The target was a DUF2283 domain-containing protein from Microvirga, possibly just one domain of it: MRTARESITFDHPFSLTAVDKLQPAGTYAVDIDEELIEGLSFLVYRRIATTIYLPLHQGNHGSVQAIRVDPQELAAAHQETPPA

The starting design was a 92-residue minibinder: SSEVLEEVLRVLRRMRGASENVKRAVRRMSEEDREIFLKALEILEREGKPPELRIELKEPGELPKLIKKYRNQGYSKEEIVKKLMGYDESVQ

Co-folded model of the target and the binder:
Amino acid sequence: MRTARESITFDHPFSLTAVDKLQPAGTYAVDIDEELIEGLSFLVYRRIATTIYLPLHQGNHGSVQAIRVDPQELAAAHQETPPA
Amino acid sequence: SSEVLEEVLRVLRRMRGASENVKRAVRRMSEEDREIFLKALEILEREGKPPELRIELKEPGELPKLIKKYRNQGYSKEEIVKKLMGYDESVQ
Repeated sequence: MRTARESITFDHPFSLTAVDKLQPAGTYAVDIDEELIEGLSFLVYRRIATTIYLPLHQGNHGSVQAIRVDPQELAAAHQETPPA
Repeated sequence: SSEVLEEVLRVLRRMRGASENVKRAVRRMSEEDREIFLKALEILEREGKPPELRIELKEPGELPKLIKKYRNQGYSKEEIVKKLMGYDESVQ
């Protein structure tokens, strides 16, 4: 297992089931846990867990909270697509 | 010719990610070898969940060399795709 570090940028406020408060627009750090699919002639990693890092306090403190999220929920919140 | 390159890049964009080495590798391939790699990517897309997948190469040259090697050894496109996907050792 390995972790890839990515970022996601929301151009709108968003909500996640794991947290009560609406999150502001901005760029957020995301860690993707992944495993290597064996046997191919090139490297393919499959995502197995996703963690977003949200500020504990808005502003200058730098403290973050690590929130395990469903990547489908995160993608839906990012795309601004109405719930089907 | 550039149409296959664009199609490969389009498939890669549907995935969670593809490293710069993968993009460099595809740019270095002939049109014929890009078609072979595209077929392998289409299998991944069909059998996997592309947004869950990230594709990487240690070096940009390794995959083009491998495909060209198999082609020069006389393997068909279908056979090379199977080799890239790891299927050929269980074909028999």

The site centred on a target strand running from Leu43 to Arg47, the loop before it, which carries Leu40, Ser41 and Phe42, and the nearby charges of Arg2, Glu6 and Glu34. The binder paired its own short strand with the target's and gathered hydrophobic side chains around Leu40 and Phe42. Every structure and binding effect described here was computed, and none was measured. Each design carried mutations in the binder and was compared with the parent, the best design up to that point.

The first design, E56K/D88A, underperformed badly in silico, yielding no reliable model of the complex. On the binder's strand, Glu56 had formed a salt bridge with the target's Arg2, while Asp88 had no steady contact. Putting lysine opposite arginine probably turned attraction into repulsion.

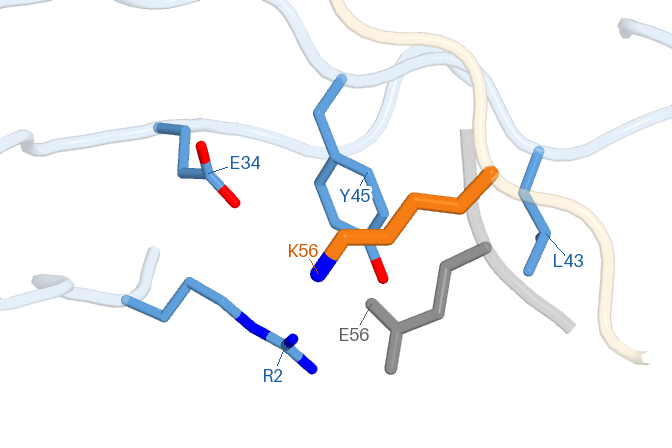
E56K near target Arg2, Glu34, Leu43 and Tyr45, with the old side chain gray, the new one orange and target residues blue, as in all close-ups. Dashes in these pictures mark polar contacts in a single prediction; the text follows the consensus of the predictions, so the two can differ.

L53K/L66I was predicted to be very harmful, and the binder found no convincing placement. Its strand residue Leu53 had packed against the target's Val44 and Arg46, whereas Leu66, in the fourth helix, only grazed Ser41. Lysine likely fitted poorly, bringing a charge to a hydrophobic contact beside an arginine.

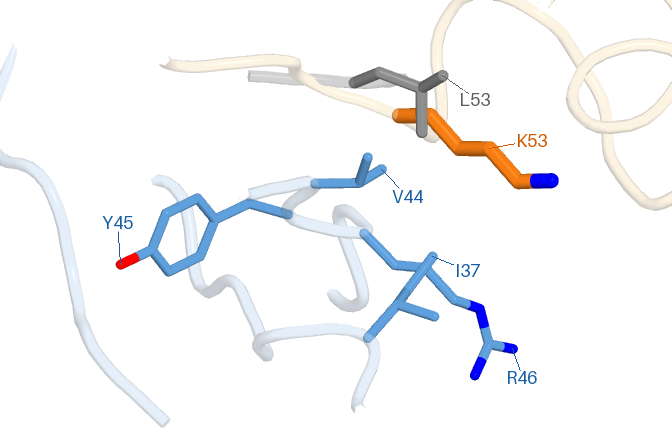
L53K near target Ile37, Val44, Tyr45 and Arg46.

I55A/L63F also fell far below the parent in silico, with no dependable pose. The binder's strand residue Ile55 had rested on the target's Phe42, and alanine may have been too short to cover that ring. Helical Leu63 hardly reached the target, though a bulkier residue there could have disturbed the binder's fold.

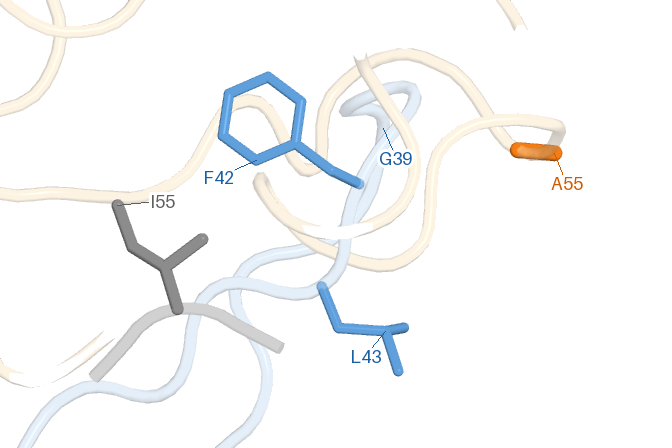
I55A, overlaid on the parent's pose, near target Gly39, Phe42 and Leu43.

For L44M/R54L, the prediction was severe harm and an uncertain complex. The binder's Leu44, in the third helix, had packed on target Leu40 and Phe42. Its strand residue Arg54 had paired with Tyr45 and formed a salt bridge with Glu34, while lying close to the like-charged Arg2. Either change could have been responsible.

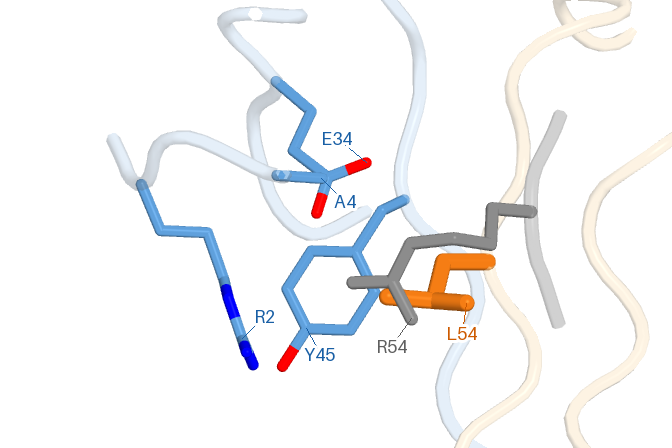
R54L, overlaid on the parent's pose, near target Arg2, Ala4, Glu34 and Tyr45.

E56A/M85F strongly underperformed in silico and could not be placed with confidence. Alanine had neither the charge with which Glu56 met target Arg2 nor its reach across Leu43 and Tyr45. Meanwhile, the binder's Met85, which had leaned on Leu40 from the fifth helix, became a rigid ring that may have been harder to accommodate.

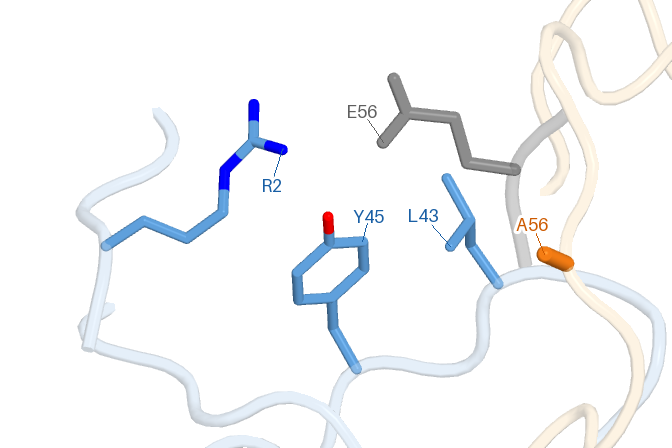
E56A, overlaid on the parent's pose, near target Arg2, Leu43 and Tyr45.

E7K/I55P was predicted to do great harm, again leaving the pose unresolved. Glu7, in the binder's first helix, had no steady target contact, making position 55 the stronger suspect. Proline lacks a backbone NH and tends to distort strands, so it probably compromised both the pairing and the packing on target Phe42.

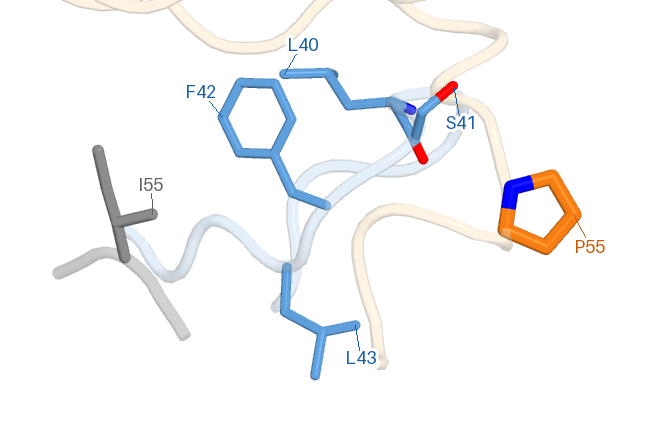
I55P, overlaid on the parent's pose, near target Leu40, Ser41, Phe42 and Leu43.

R16K/L66F underperformed the parent in silico. From a binder loop, Arg16 had formed salt bridges with the target's Glu6 and Glu34. Lysine lost these but stayed close to the positive Arg47. New packing of binder Phe66 on Ser41 and Leu84 on Phe42 did not compensate, suggesting that arginine's broad guanidinium group mattered beyond its charge.

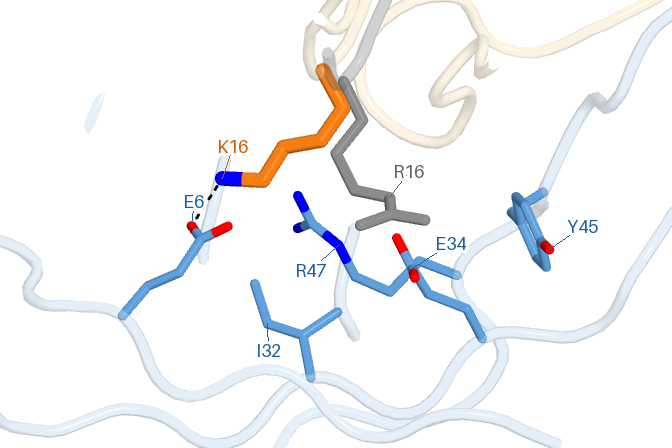
R16K near target Glu6, Ile32, Glu34, Tyr45 and Arg47.

E52Q/G86Y was predicted to be harmful. In the loop before the binder's strand, Gln52 kept the backbone hydrogen bond to target Arg47 but lost glutamate's salt bridge and packing, a plausible cost of removing the charge. Tyr86, like the loop glycine it replaced, scarcely met Gly39. The binder's Tyr87 gained a backbone bond to that glycine, but Glu56 stopped packing on Leu43, and Leu57 on Phe42.

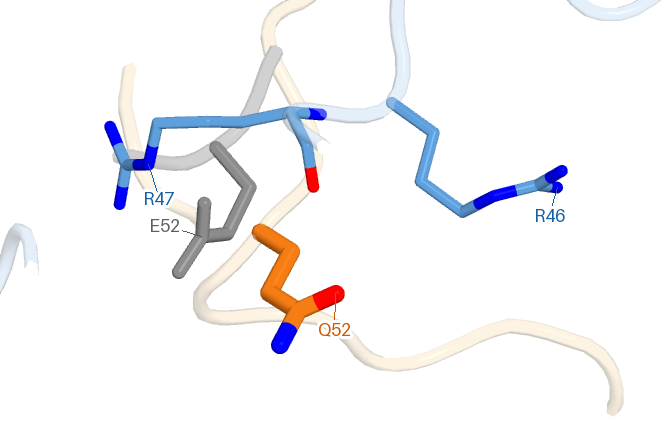
E52Q near target Arg46 and Arg47.

With L53S/E56F, the design did far worse in silico, and no trustworthy complex emerged. Small, polar serine was a poor substitute for leucine against target Val44, and phenylalanine could not form a salt bridge with Arg2. Either loss might have sufficed.

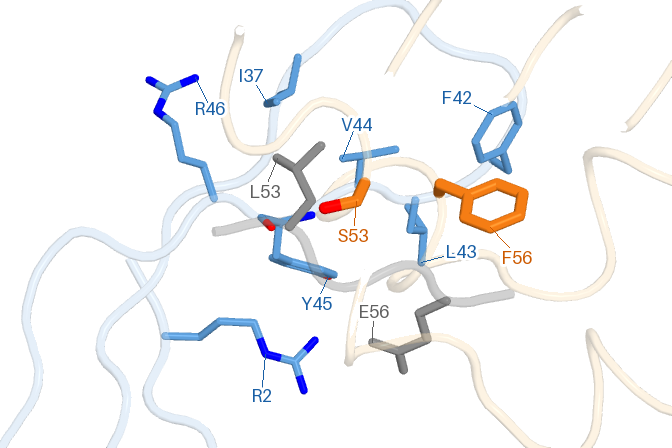
L53S/E56F, overlaid on the parent's pose, near target Arg2, Ile37 and Phe42 through Arg46.

P51D/E56F was likewise predicted to be very harmful, with no settled pose. The binder's loop residue Pro51 had hydrogen-bonded to target Arg47 through its backbone, something aspartate could also do in principle. The missing acid at 56, shared with the previous design, seemed the likelier cause.

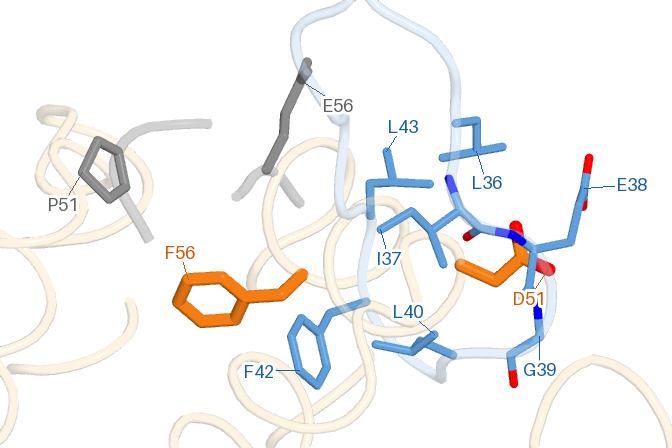
P51D/E56F, overlaid on the parent's pose, with target Leu36 through Leu40, Phe42 and Leu43.

R54I/G86H was predicted to be harmless, though no improvement. Ile54 kept the backbone pairing with target Tyr45 and packed on Glu34, while His86 only brushed Gly39. Losing the salt bridge to Glu34 was perhaps offset by relief from repulsion with Arg2. The contrast with L44M/R54L could reflect isoleucine's greater preference for strands, or a cost of Met44.

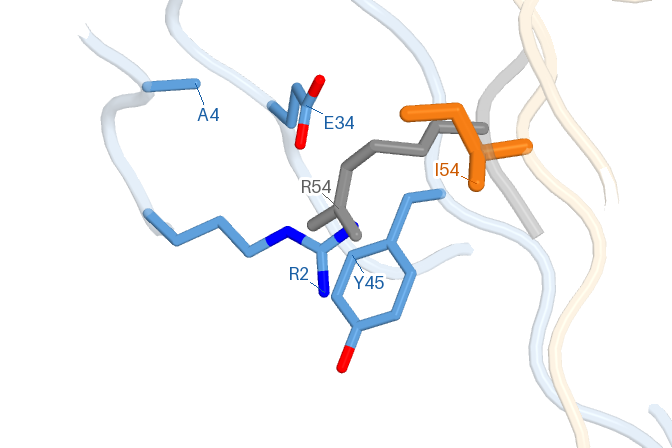
R54I near target Arg2, Ala4, Glu34 and Tyr45.

G48Y/R54T outperformed the parent in silico and was carried forward. The binder's loop residue Gly48 had made no steady contact, but tyrosine reached the target's Ile37 and Arg46. Thr54, which also suits strands, kept the Tyr45 pairing and hydrogen-bonded to Glu34 without putting a positive charge near Arg2. The binder's Glu52 also switched its salt bridge from Arg47 to Arg46. Both mutations offered plausible gains, and their shares could not be separated.

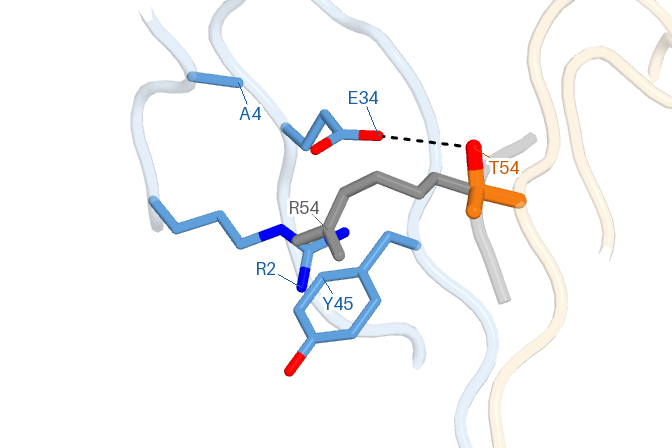
R54T near target Arg2, Ala4, Glu34 and Tyr45.

Against this new parent, E52Y/E56W was predicted to be highly harmful. Tyr52 packed on target Arg47, Pro71 and Gln72, and both new residues kept their backbone hydrogen bonds. However, the salt bridges to Arg46 and Arg2 disappeared, as did the packing of position 56 on Tyr45. The binder's Leu44 also left target Val44, and Leu57 left Phe42. Aromatic bulk apparently could not stand in for the acids.

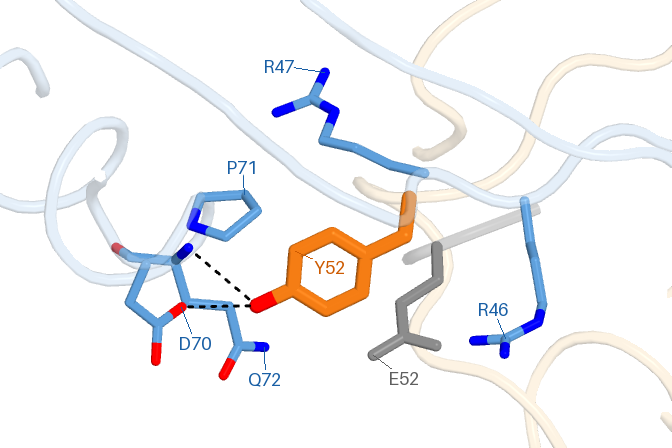
E52Y near target Arg46, Arg47, Asp70, Pro71 and Gln72.

L53N/L84V underperformed by a wide margin in silico and gave no credible placement. Asparagine put another polar group where leucine had packed on target Val44 and Arg46. Leu84 had made a backbone bond to Ser41 from the binder's fifth helix, and valine, which is less suited to helices, may have shifted it.

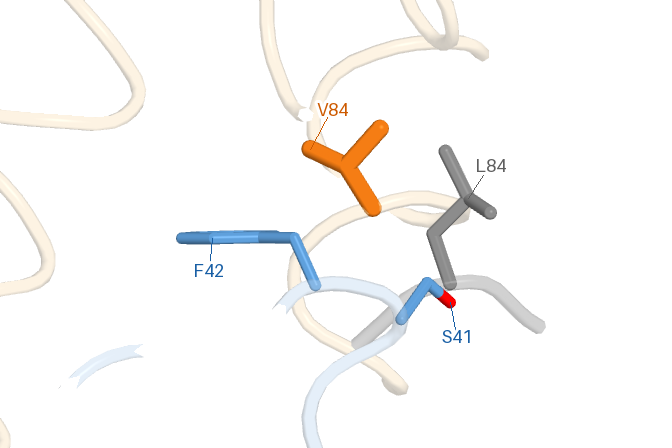
L84V near target Ser41 and Phe42.

P51E/E52D was predicted to be helpful and became the parent. The binder's Pro51 had by then drifted almost out of contact with target Arg47. Glu51 restored the backbone hydrogen bond and added a bond to Gln72. The shorter Asp52 kept its backbone pairing, packed on Arg47 and formed a salt bridge with it in place of Arg46. Together, the acids seemed to fit this positive patch better.

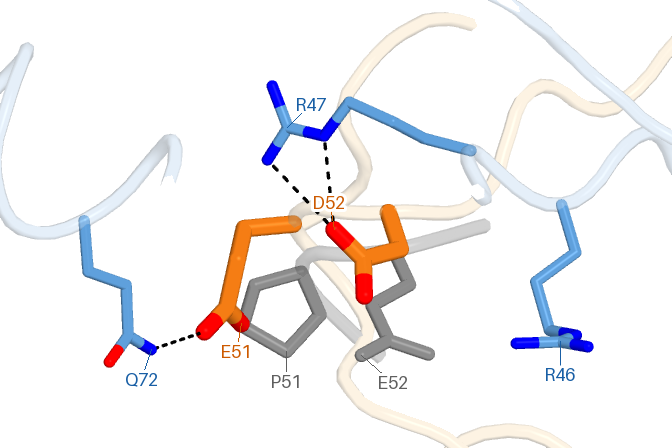
P51E/E52D near target Arg46, Arg47 and Gln72.

I55V/E89D left the computed result about the same, so the parent stayed. The binder's Ile55 had come to touch both Phe42 and Val44 on the target, and valine kept only Phe42. Unlike alanine or proline, it preserved a branched, strand-friendly shape, which was apparently enough. Loop position 89 had no steady contact with either acid.

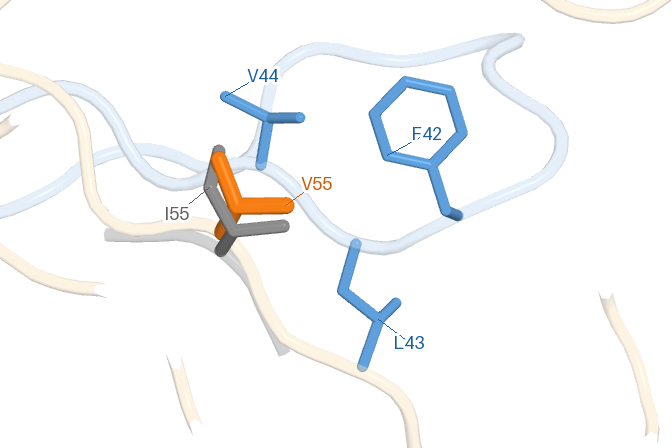
I55V near target Phe42, Leu43 and Val44.

L9E/I55V was also predicted to be harmless, without displacing the parent. Position 9, in the binder's first helix, stayed clear of the target, and Val55 again packed on Phe42 without reaching Val44. The repeat supported valine as an adequate substitute.

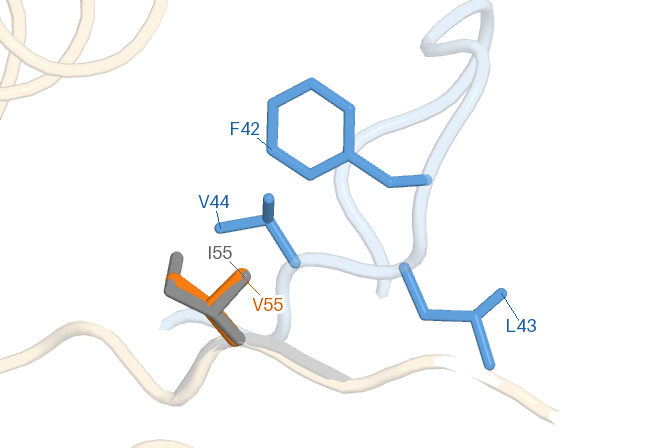
I55V, from the L9E/I55V design, near target Phe42, Leu43 and Val44.

L44V/E56K underperformed in silico. The binder's shortened Val44 still touched Phe42 but no longer reached the target's own Val44. Lys56 retained the contacts with Leu43 and Tyr45, yet faced Arg2 with a like charge, the probable main cost. Binder Leu84 gained packing on Ser41. This time the pose survived, perhaps because the improved parent had more support elsewhere.

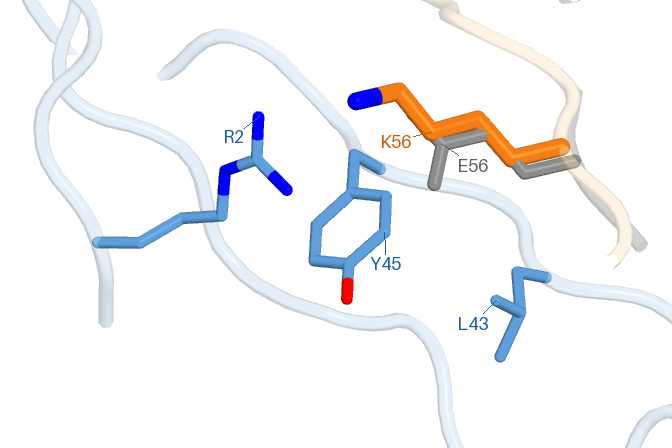
E56K near target Arg2, Leu43 and Tyr45.

The best design overall thus carried G48Y/P51E/E52D/R54T, far outperformed the start in silico, and had a confidently predicted interface: SSEVLEEVLRVLRRMRGASENVKRAVRRMSEEDREIFLKALEILEREYKPEDLTIELKEPGELPKLIKKYRNQGYSKEEIVKKLMGYDESVQ

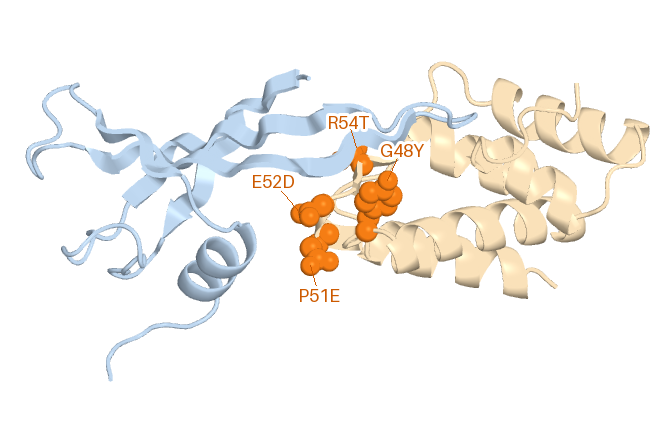
The final complex, with the target pale blue, the binder pale orange and side chains that differ from the start as orange spheres.

Because mutations came in pairs, the lessons for single positions remained inferences. The predictions favored a binder whose backbone at 52, 54 and 56 paired with the target's Arg47, Tyr45 and Leu43, with side chains matched to the neighbouring charges. That meant glutamate at 56 for Arg2, acids at 51 and 52 near Gln72 and Arg47, and arginine at 16 for Glu6 and Glu34. At 54, threonine featured in the best design and isoleucine was tolerated.

They also favored hydrophobic cover: leucine at 53 against target Val44, isoleucine or valine at 55 against Phe42, and tyrosine at 48 against Ile37 and Arg46. The binder's Phe37, Ala40, Leu44 and Leu57 surrounded Phe42, while Leu84 and Met85 held Ser41 and Leu40. The changes to avoid, as far as the predictions showed, were giving up the acid at 52 or 56, placing a polar or charged residue at 53, putting alanine or proline at 55, and swapping Arg16 for lysine.